# A helical minibinder against a DUF1722 domain

The target, a DUF1722 domain-containing protein from Bacillaceae: MVENITSERVIKNVVERMWSTNKYDVMARGYEYYKKMKPILQRNSVANVSLFYQFLLECKSLPYSKKGVTTTYEHVWGYYKNEATDEEKTRYKQFVSRLQEIESVFYEFPDVVVDAVTFIRELNEKYPKPYITQSTFIYPKPEWNIVIVKGYLYSIVDGVVTKE

The starting binder, 82 residues long: MEEEDESLDERLERKFREIAEMMEEYMPRFSGRIKRYLKRMWKRLMAKRDSKGRRNRREFEDLIEHLKSVLLALRFDLEEKQ

Co-folded model of the target and the binder:
Amino acid sequence: MVENITSERVIKNVVERMWSTNKYDVMARGYEYYKKMKPILQRNSVANVSLFYQFLLECKSLPYSKKGVTTTYEHVWGYYKNEATDEEKTRYKQFVSRLQEIESVFYEFPDVVVDAVTFIRELNEKYPKPYITQSTFIYPKPEWNIVIVKGYLYSIVDGVVTKE
Amino acid sequence: MEEEDESLDERLERKFREIAEMMEEYMPRFSGRIKRYLKRMWKRLMAKRDSKGRRNRREFEDLIEHLKSVLLALRFDLEEKQ
Repeated sequence: MVENITSERVIKNVVERMWSTNKYDVMARGYEYYKKMKPILQRNSVANVSLFYQFLLECKSLPYSKKGVTTTYEHVWGYYKNEATDEEKTRYKQFVSRLQEIESVFYEFPDVVVDAVTFIRELNEKYPKPYITQSTFIYPKPEWNIVIVKGYLYSIVDGVVTKE
Repeated sequence: MEEEDESLDERLERKFREIAEMMEEYMPRFSGRIKRYLKRMWKRLMAKRDSKGRRNRREFEDLIEHLKSVLLALRFDLEEKQ
């Protein structure tokens, strides 16, 4: 028994949360796609939910790029760099170096990317960041279009926001 | 024997146990809809754990990490952390 949401405020919060949880997975495919979402969100009204959903769906079908993954990894590291130990900073630098050697385009993470993301999950267990905990780039999700807002689950399909 | 190195199976079993403990601790505090979602994900996880384990290992790992992230996010919402 699901509830379709009509409140503009709730819809906005759900859209914003869904973007924030998926934006790094989009950026990892290409920074240009990450940039294209910003105008869609700024034009934002209830009427733009379908456009938001369709663009995000399209991005999820694109391959990852070495450049995108590397840029994203550096952005995510930023959440930890001020709390990280010298050993953890050294490990980060080693992963950045190893990422330079991967294929330029891929659909499935090469082992180096799997290991690099695993290291971020280890950091997040030690230094929990809510923003990273919900990130689909760091925590792969079979249902990327479901988000948690204030203790409730919401989904978006096309222009419909549903409380699960 | 692979006991000197924590085997991948041992690591996954530890994470599985951690998730089960988190679910038991926090389940009473969650809404019915969240409980149904978590139970559905748990069933998918159990199906991957017990059926022909070696060919579904990656999916099992992904479901482990997914459930952990959901439980942590729900915990953050309950505590209202900055």

The site combines helices, strands and loops. Binder helix 3 runs past the target's R121 and E125, over P130, T133, Q134 and the Y139 to P142 loop, and reaches I148, K150 and G151. Helix 2 lies against L153, E143 and the two ends of the target chain. Residues numbered above 100 are always the target's; the rest are the binder's unless stated otherwise.

All structures and outcomes here are computed, not measured. Each trial is built on and compared with the incumbent, the best design up to that point.

## Helix 3 near F109 and R121

Trial 1 is R58V, and predicted binding deteriorates. R58, on helix 3, only grazes the target's F109 and V114, yet with valine the binder can no longer be placed reliably. A β-branched side chain suits a helix less well and removes a charge, but such faint contacts cannot establish the cause. The starting design stays.

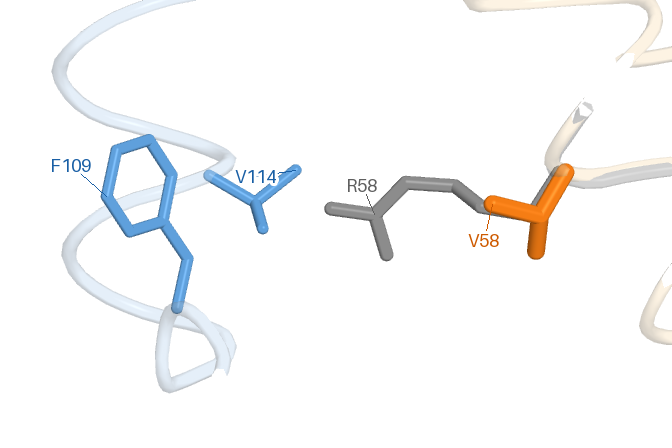
R58V beside the target's F109 and V114, with the old side chain gray, the new one orange and target residues blue. Throughout, dashed lines are the polar contacts of just the one model drawn; the text follows the consensus of the predictions, so the two can differ.

Trial 2 is E65Y, after which the binder is predicted to bind much tighter. E65, in the middle of helix 3, lies against R121 and forms a salt bridge with it. Tyrosine gives up the charge pairing but stays against R121 and extends to Y139 and P140. Nearby, H66 and S69 gain hydrogen bonds to the target backbone at P140 and T133. An aromatic ring can cover arginine, tyrosine and proline surfaces alike, and that broader fit plausibly outweighs the salt bridge. E65Y becomes the incumbent.

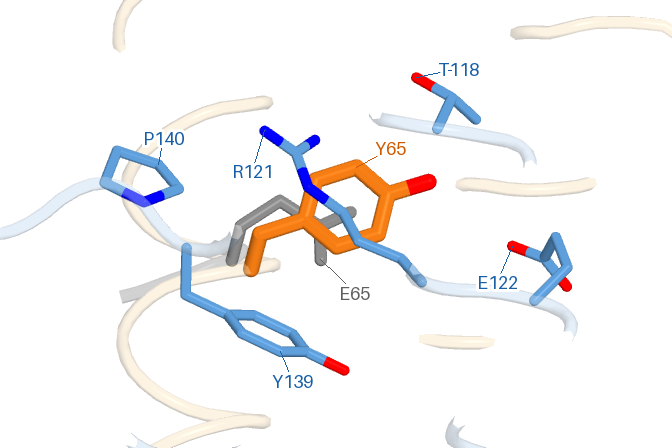
E65Y among the target's T118, R121, E122, Y139 and P140.

## Helix 1 and the margins of the site

Trial 3 makes R14N, and binding is expected to be far poorer. Neither residue at this helix 1 position holds a steady target contact. The differences appear on helix 3, where Y65 leaves P140 and both new backbone hydrogen bonds disappear. Asparagine is a poor helix former, so the effect may travel through the binder's own fold. The incumbent stays.

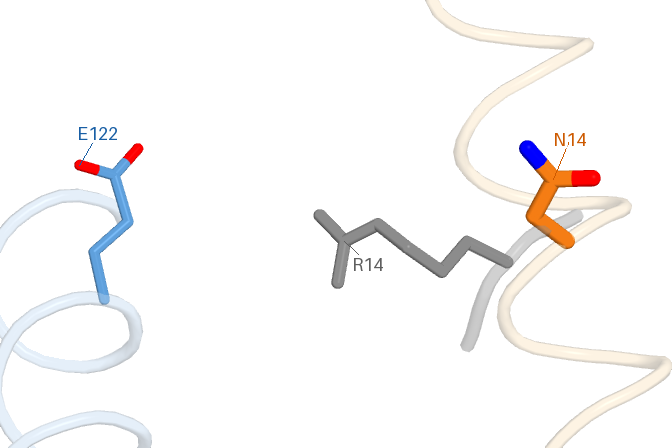
R14N with the target's E122.

Trial 4 is R29E, and modelled binding deteriorates. Position 29, also on helix 1, makes no lasting contact with either charge. The same helix 3 contacts slip as in trial 3, with no evident link to the change, which is dropped.

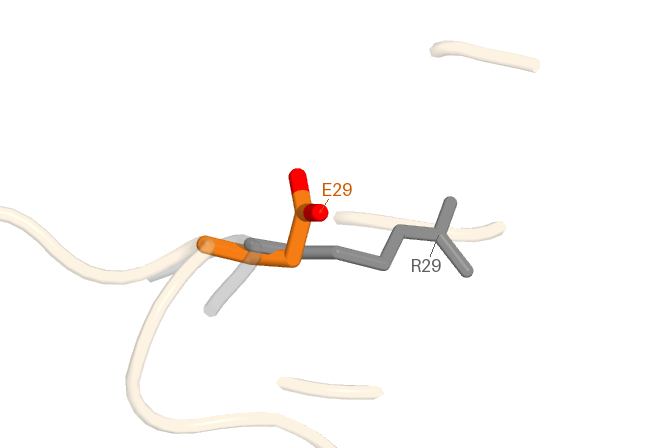
R29E, with no target residue close enough to draw.

Trial 5 combines M1Y+R33L+D62I+K68N, and the binder is predicted to bind much more loosely. Binder position 1 stays clear of the target. On helix 2, L33 still touches the target's M1 and E164 but cannot make arginine's hydrogen bonds to their backbone. On helix 3, I62 adds K141 to the existing P140 contact, while N68 loses the lysine's contact with E125. The whole pose shifts, separating Y65 from P140 and S69 from Y139. No single change can be blamed, and none is kept.

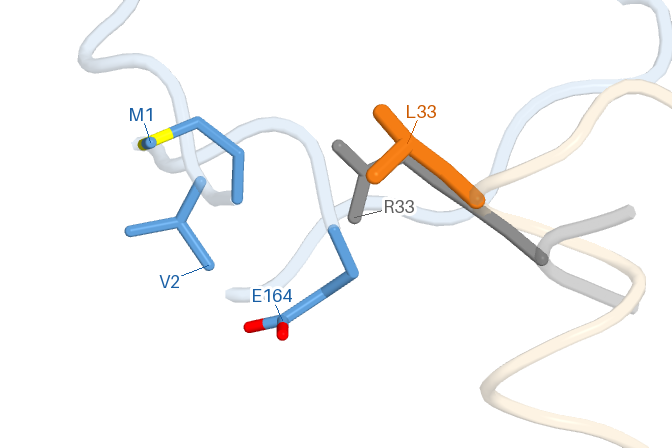
R33L beside the target's M1, V2 and E164.

Trial 6 makes R11N, and binding is predicted to be far poorer. R11, on helix 1, brushes T118 and E122; asparagine makes no steady contact. D62, Y65 and H66 all lose hold of P140. As at position 14, a weaker helix or the loss of positive charge near the target's glutamates could be responsible. The incumbent stands.

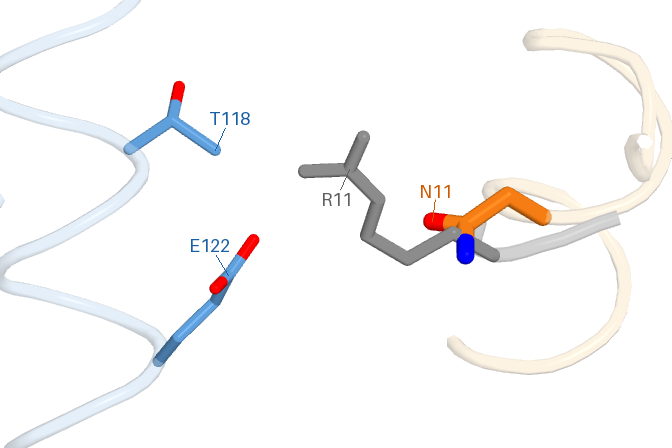
R11N with the target's T118 and E122.

Trial 7 is E18D+Y65M+F76N+D77N, and predicted binding deteriorates sharply. In the incumbent, E18 sits near the like-charged E125, Y65 covers R121, Y139 and P140, F76 rests on P128 to P130, and D77 touches K150 while hydrogen bonding to the G151 backbone. The variant has no dependable placement, so its contacts cannot be read. Losing both aromatic rings could well be costly, but the changes are confounded, and all are discarded.

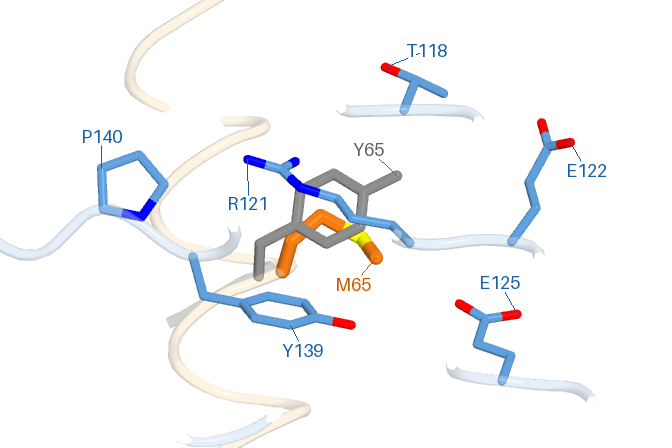
Y65M amid the target's T118, R121, E122, E125, Y139 and P140.

Trial 8 takes E18D alone, and the binder is expected to bind much more loosely. Shortening this helix 1 side chain removes the close approach to E125, which might seem helpful, but Y65 also loses P140. Aspartate favors helices less than glutamate does, which may matter more than any relief of repulsion. Since this change is damaging by itself, trial 7 cannot be pinned on the aromatics. E18 remains.

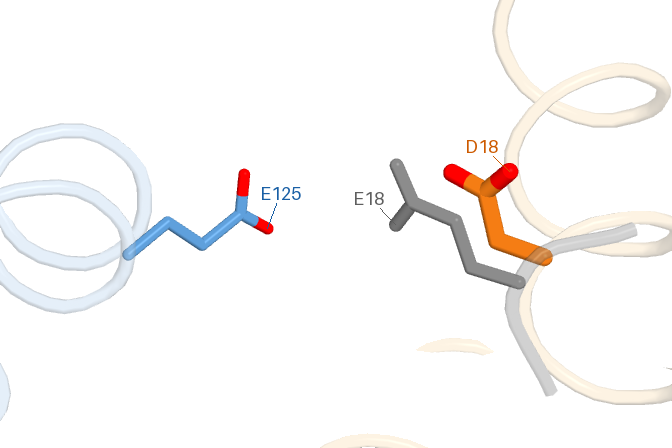
E18D near the target's E125.

## The I148 and L153 strands and their surroundings

Trial 9 makes V70F, and binding is predicted to be better. V70, on helix 3, touches only I148, whereas phenylalanine spans I148 and L153. Elsewhere M41 and R44 settle against P142, and R54 pairs with D111. The larger ring appears to fill space over these nonpolar strand residues that valine cannot reach. Y65 and H66 lose their P140 contacts here too, so that loss does not always signal a poorer design. V70F joins E65Y in the incumbent.

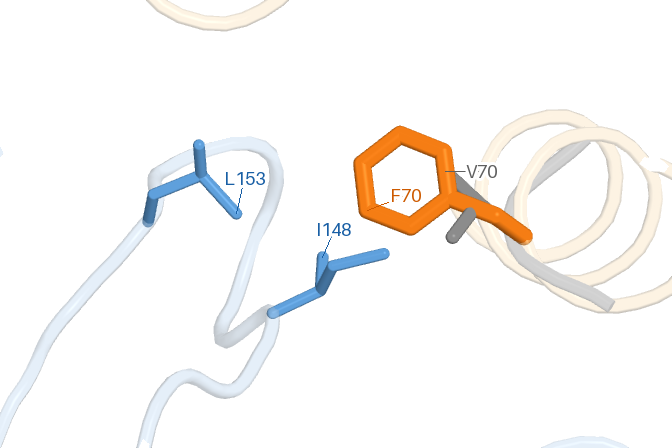
V70F against the target's I148 and L153.

Trial 10 is K15N+F70L+L74M+F76I, and computed binding deteriorates greatly. The changes remove K15's salt bridges from helix 1 to E122 and E125, and alter the helix 3 residues covering I148 and L153 (F70), I148 (L74), and P128, P130 and T133 (F76). The model finds no convincing arrangement for the complex. Staying hydrophobic on helix 3 may not be enough if the shapes change, though K15N could also account for the result. Nothing is kept.

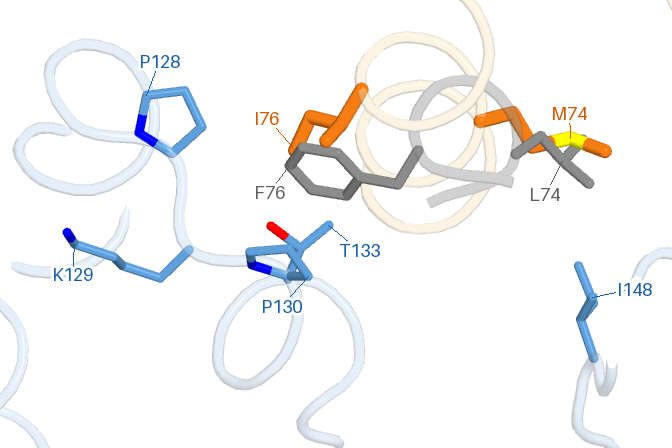
F76I and L74M with the target's P128, K129, P130, T133 and I148.

Trial 11 combines H66W+S69F+L74G+D77Y, all on helix 3, and the binder is expected to bind much more loosely. Beforehand, H66 lies against K141, S69 against T133 and Y139, L74 against I148, and D77 against K150 and G151. Afterwards the binder's position is too uncertain to describe. Bulky rings may crowd a face that already fits closely, while glycine removes a nonpolar contact and tends to destabilize a helix. The incumbent holds.

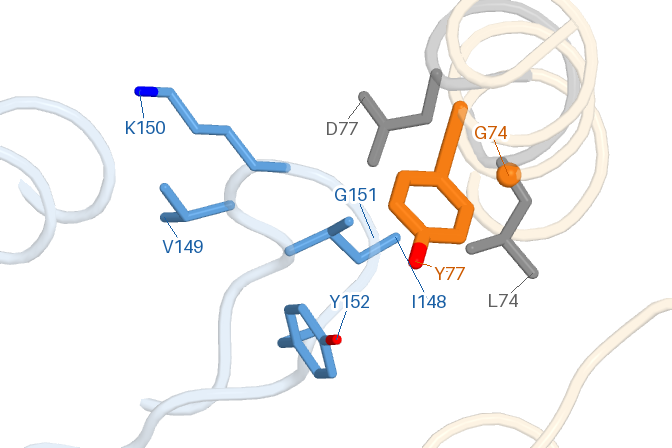
D77Y and L74G, laid onto the earlier design's pose, with the target's I148, V149, K150, G151 and Y152.

Trial 12 makes K15H+R33A+R40H+R44V, and binding is predicted to be poorer. H15 has a hydrogen bond to E125 in place of lysine's salt bridges. On helix 2, A33 keeps E164 but loses the target's M1, H40 loses the salt bridge to E143, and V44 no longer reaches P142. R11 and R14 pick up pairings with E122 and E125, apparently without making up the difference. Together the results suggest that this acidic rim suits long, positive side chains. The set is rejected.

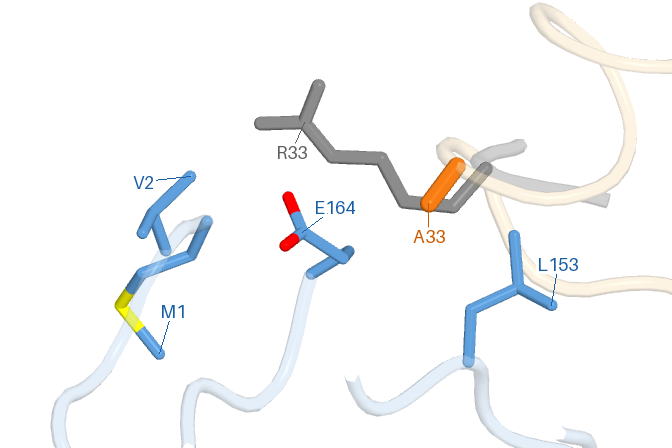
R33A with the target's M1, V2, L153 and E164.

Trial 13 repeats R29E, now with F70 present, and predicted binding remains comparable. Position 29 again has no steady contact, and the only loss is R58's salt bridge to D111. The penalty in trial 4 therefore seems to depend on the surrounding design, rather than on a direct target contact. The change is not adopted.

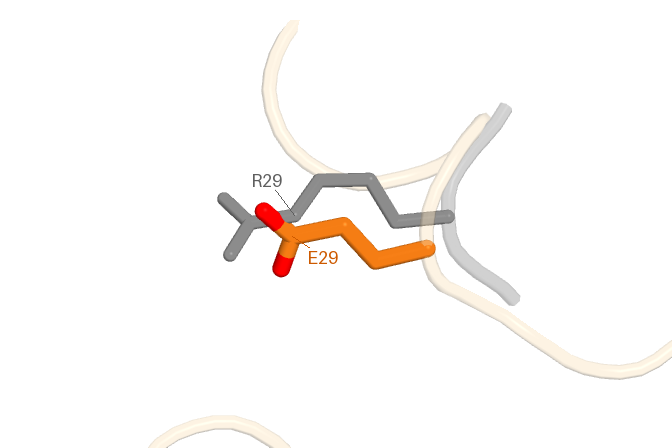
R29E, shown without target residues because none lies near enough.

## The end of helix 3 and the charged rim

Trial 14 is F76W, after which the binder is predicted to bind more loosely. Near the end of helix 3, phenylalanine touches P128, P130 and T133. Tryptophan keeps P128 and P130 but trades T133 for K129, and K15 loses its salt bridge to E122. The larger ring seems to sit less well. F76 stays.

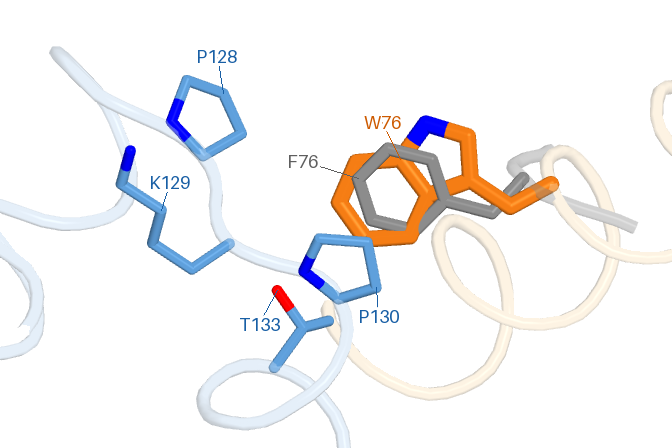
F76W over the target's P128, K129, P130 and T133.

Trial 15 makes L8R+A73Q+F76W+K81M, and binding is expected to be better. Positions 8, on helix 1, and 81, at the tip of helix 3, have no steady target contact before or after. Q73 keeps alanine's contact with Q134 and also reaches I148. W76 now rests on P130 and T133, while S69 hydrogen bonds to the T133 backbone and D77 settles against G151. Because F76W alone was unfavorable, its companions presumably reseat it or compensate for it. Q73 is a plausible contributor, but it is not tested separately. All four changes enter the incumbent.

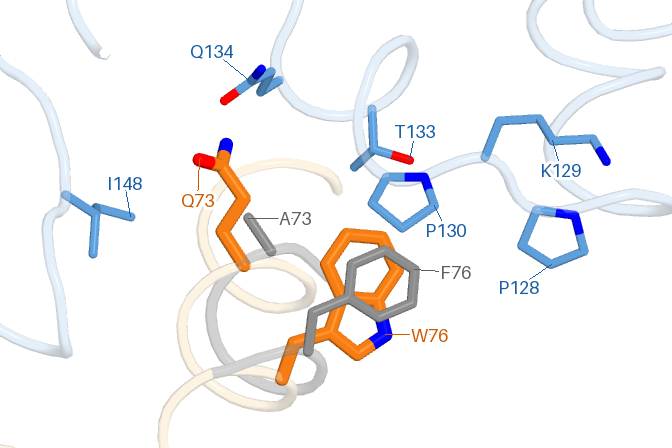
F76W and A73Q with the target's P128, K129, P130, T133, Q134 and I148.

Trial 16 is R40E+R44L+R55I+E61S, and modelled binding deteriorates. On helix 2, E40 gives up the salt bridge to E143, and L44 loses a light touch on P142 and E143. On helix 3, I55 cannot pair with E108, and S61 only skims R121 where glutamate formed a salt bridge. The collective loss of complementary charges is the likeliest explanation. The incumbent is unchanged.

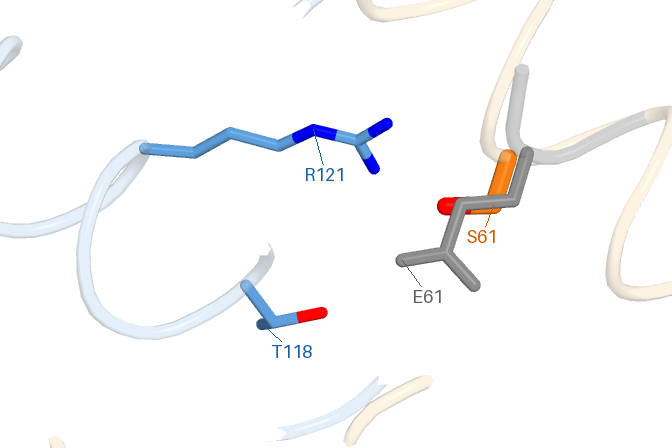
E61S beside the target's T118 and R121.

Trial 17 is K43A, and the binder is predicted to bind as before. Neither side chain at this helix 2 position engages the target steadily, which fits the neutral result. K43 is retained.

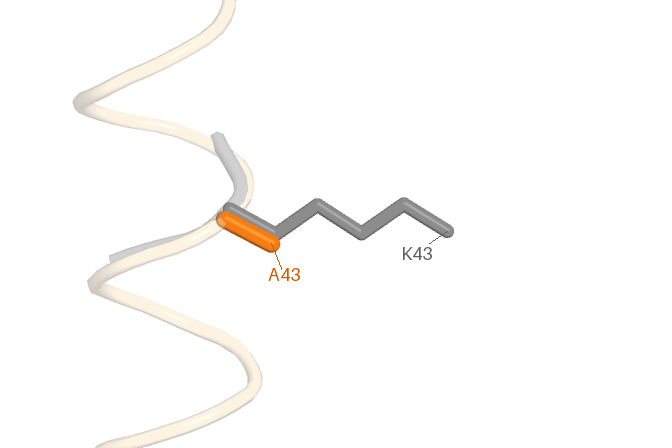
K43A, with no target residue within drawing range.

## The full interface

The best design comes from trial 15 and carries L8R+E65Y+V70F+A73Q+F76W+K81M. It is predicted to bind far better than the start, with a confidently modelled interface.

Its sequence: MEEEDESRDERLERKFREIAEMMEEYMPRFSGRIKRYLKRMWKRLMAKRDSKGRRNRREFEDLIYHLKSFLLQLRWDLEEMQ

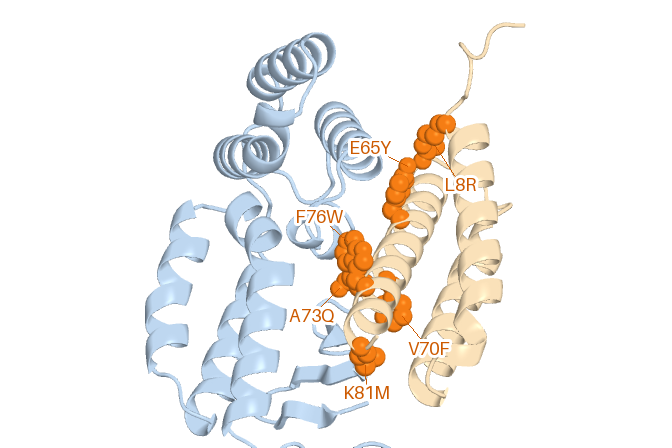
The final complex, with the target pale blue, the binder pale orange and side chains that differ from the start as orange spheres.

## What the target wants from a binder

The predictions favor a helix 3 with aromatic side chains at selected positions. The clearest cases, each tested alone, are tyrosine at 65, against the target's R121 and Y139, and phenylalanine at 70, across I148 and L153. Position 76 presents a ring to P130 and T133, though tryptophan is favored only in the combination that includes Q73. Around these, the preferred design keeps leucines at 72 and 74, H66 against K141 and P142, and the compact polar S69 and D77 for hydrogen bonds to the target backbone. Helix 2 adds nonpolar cover, with I34 and Y37 on L153 and M41 on P142.

At the rim, the predictions favor complementary charge: K15 for E125, R40 for E143, R55 for E108, R54 and R58 for D111, and E61 for R121. Most of that evidence comes from grouped changes, so the worth of each pair is uncertain.

They disfavor stripping those charges together, replacing the aromatics in groups, or combining bulky rings at 66, 69 and 77 with glycine at 74. They also argue against asparagine at 11 or 14, aspartate at 18 and valine at 58, all costly in the models despite little direct contact with the target.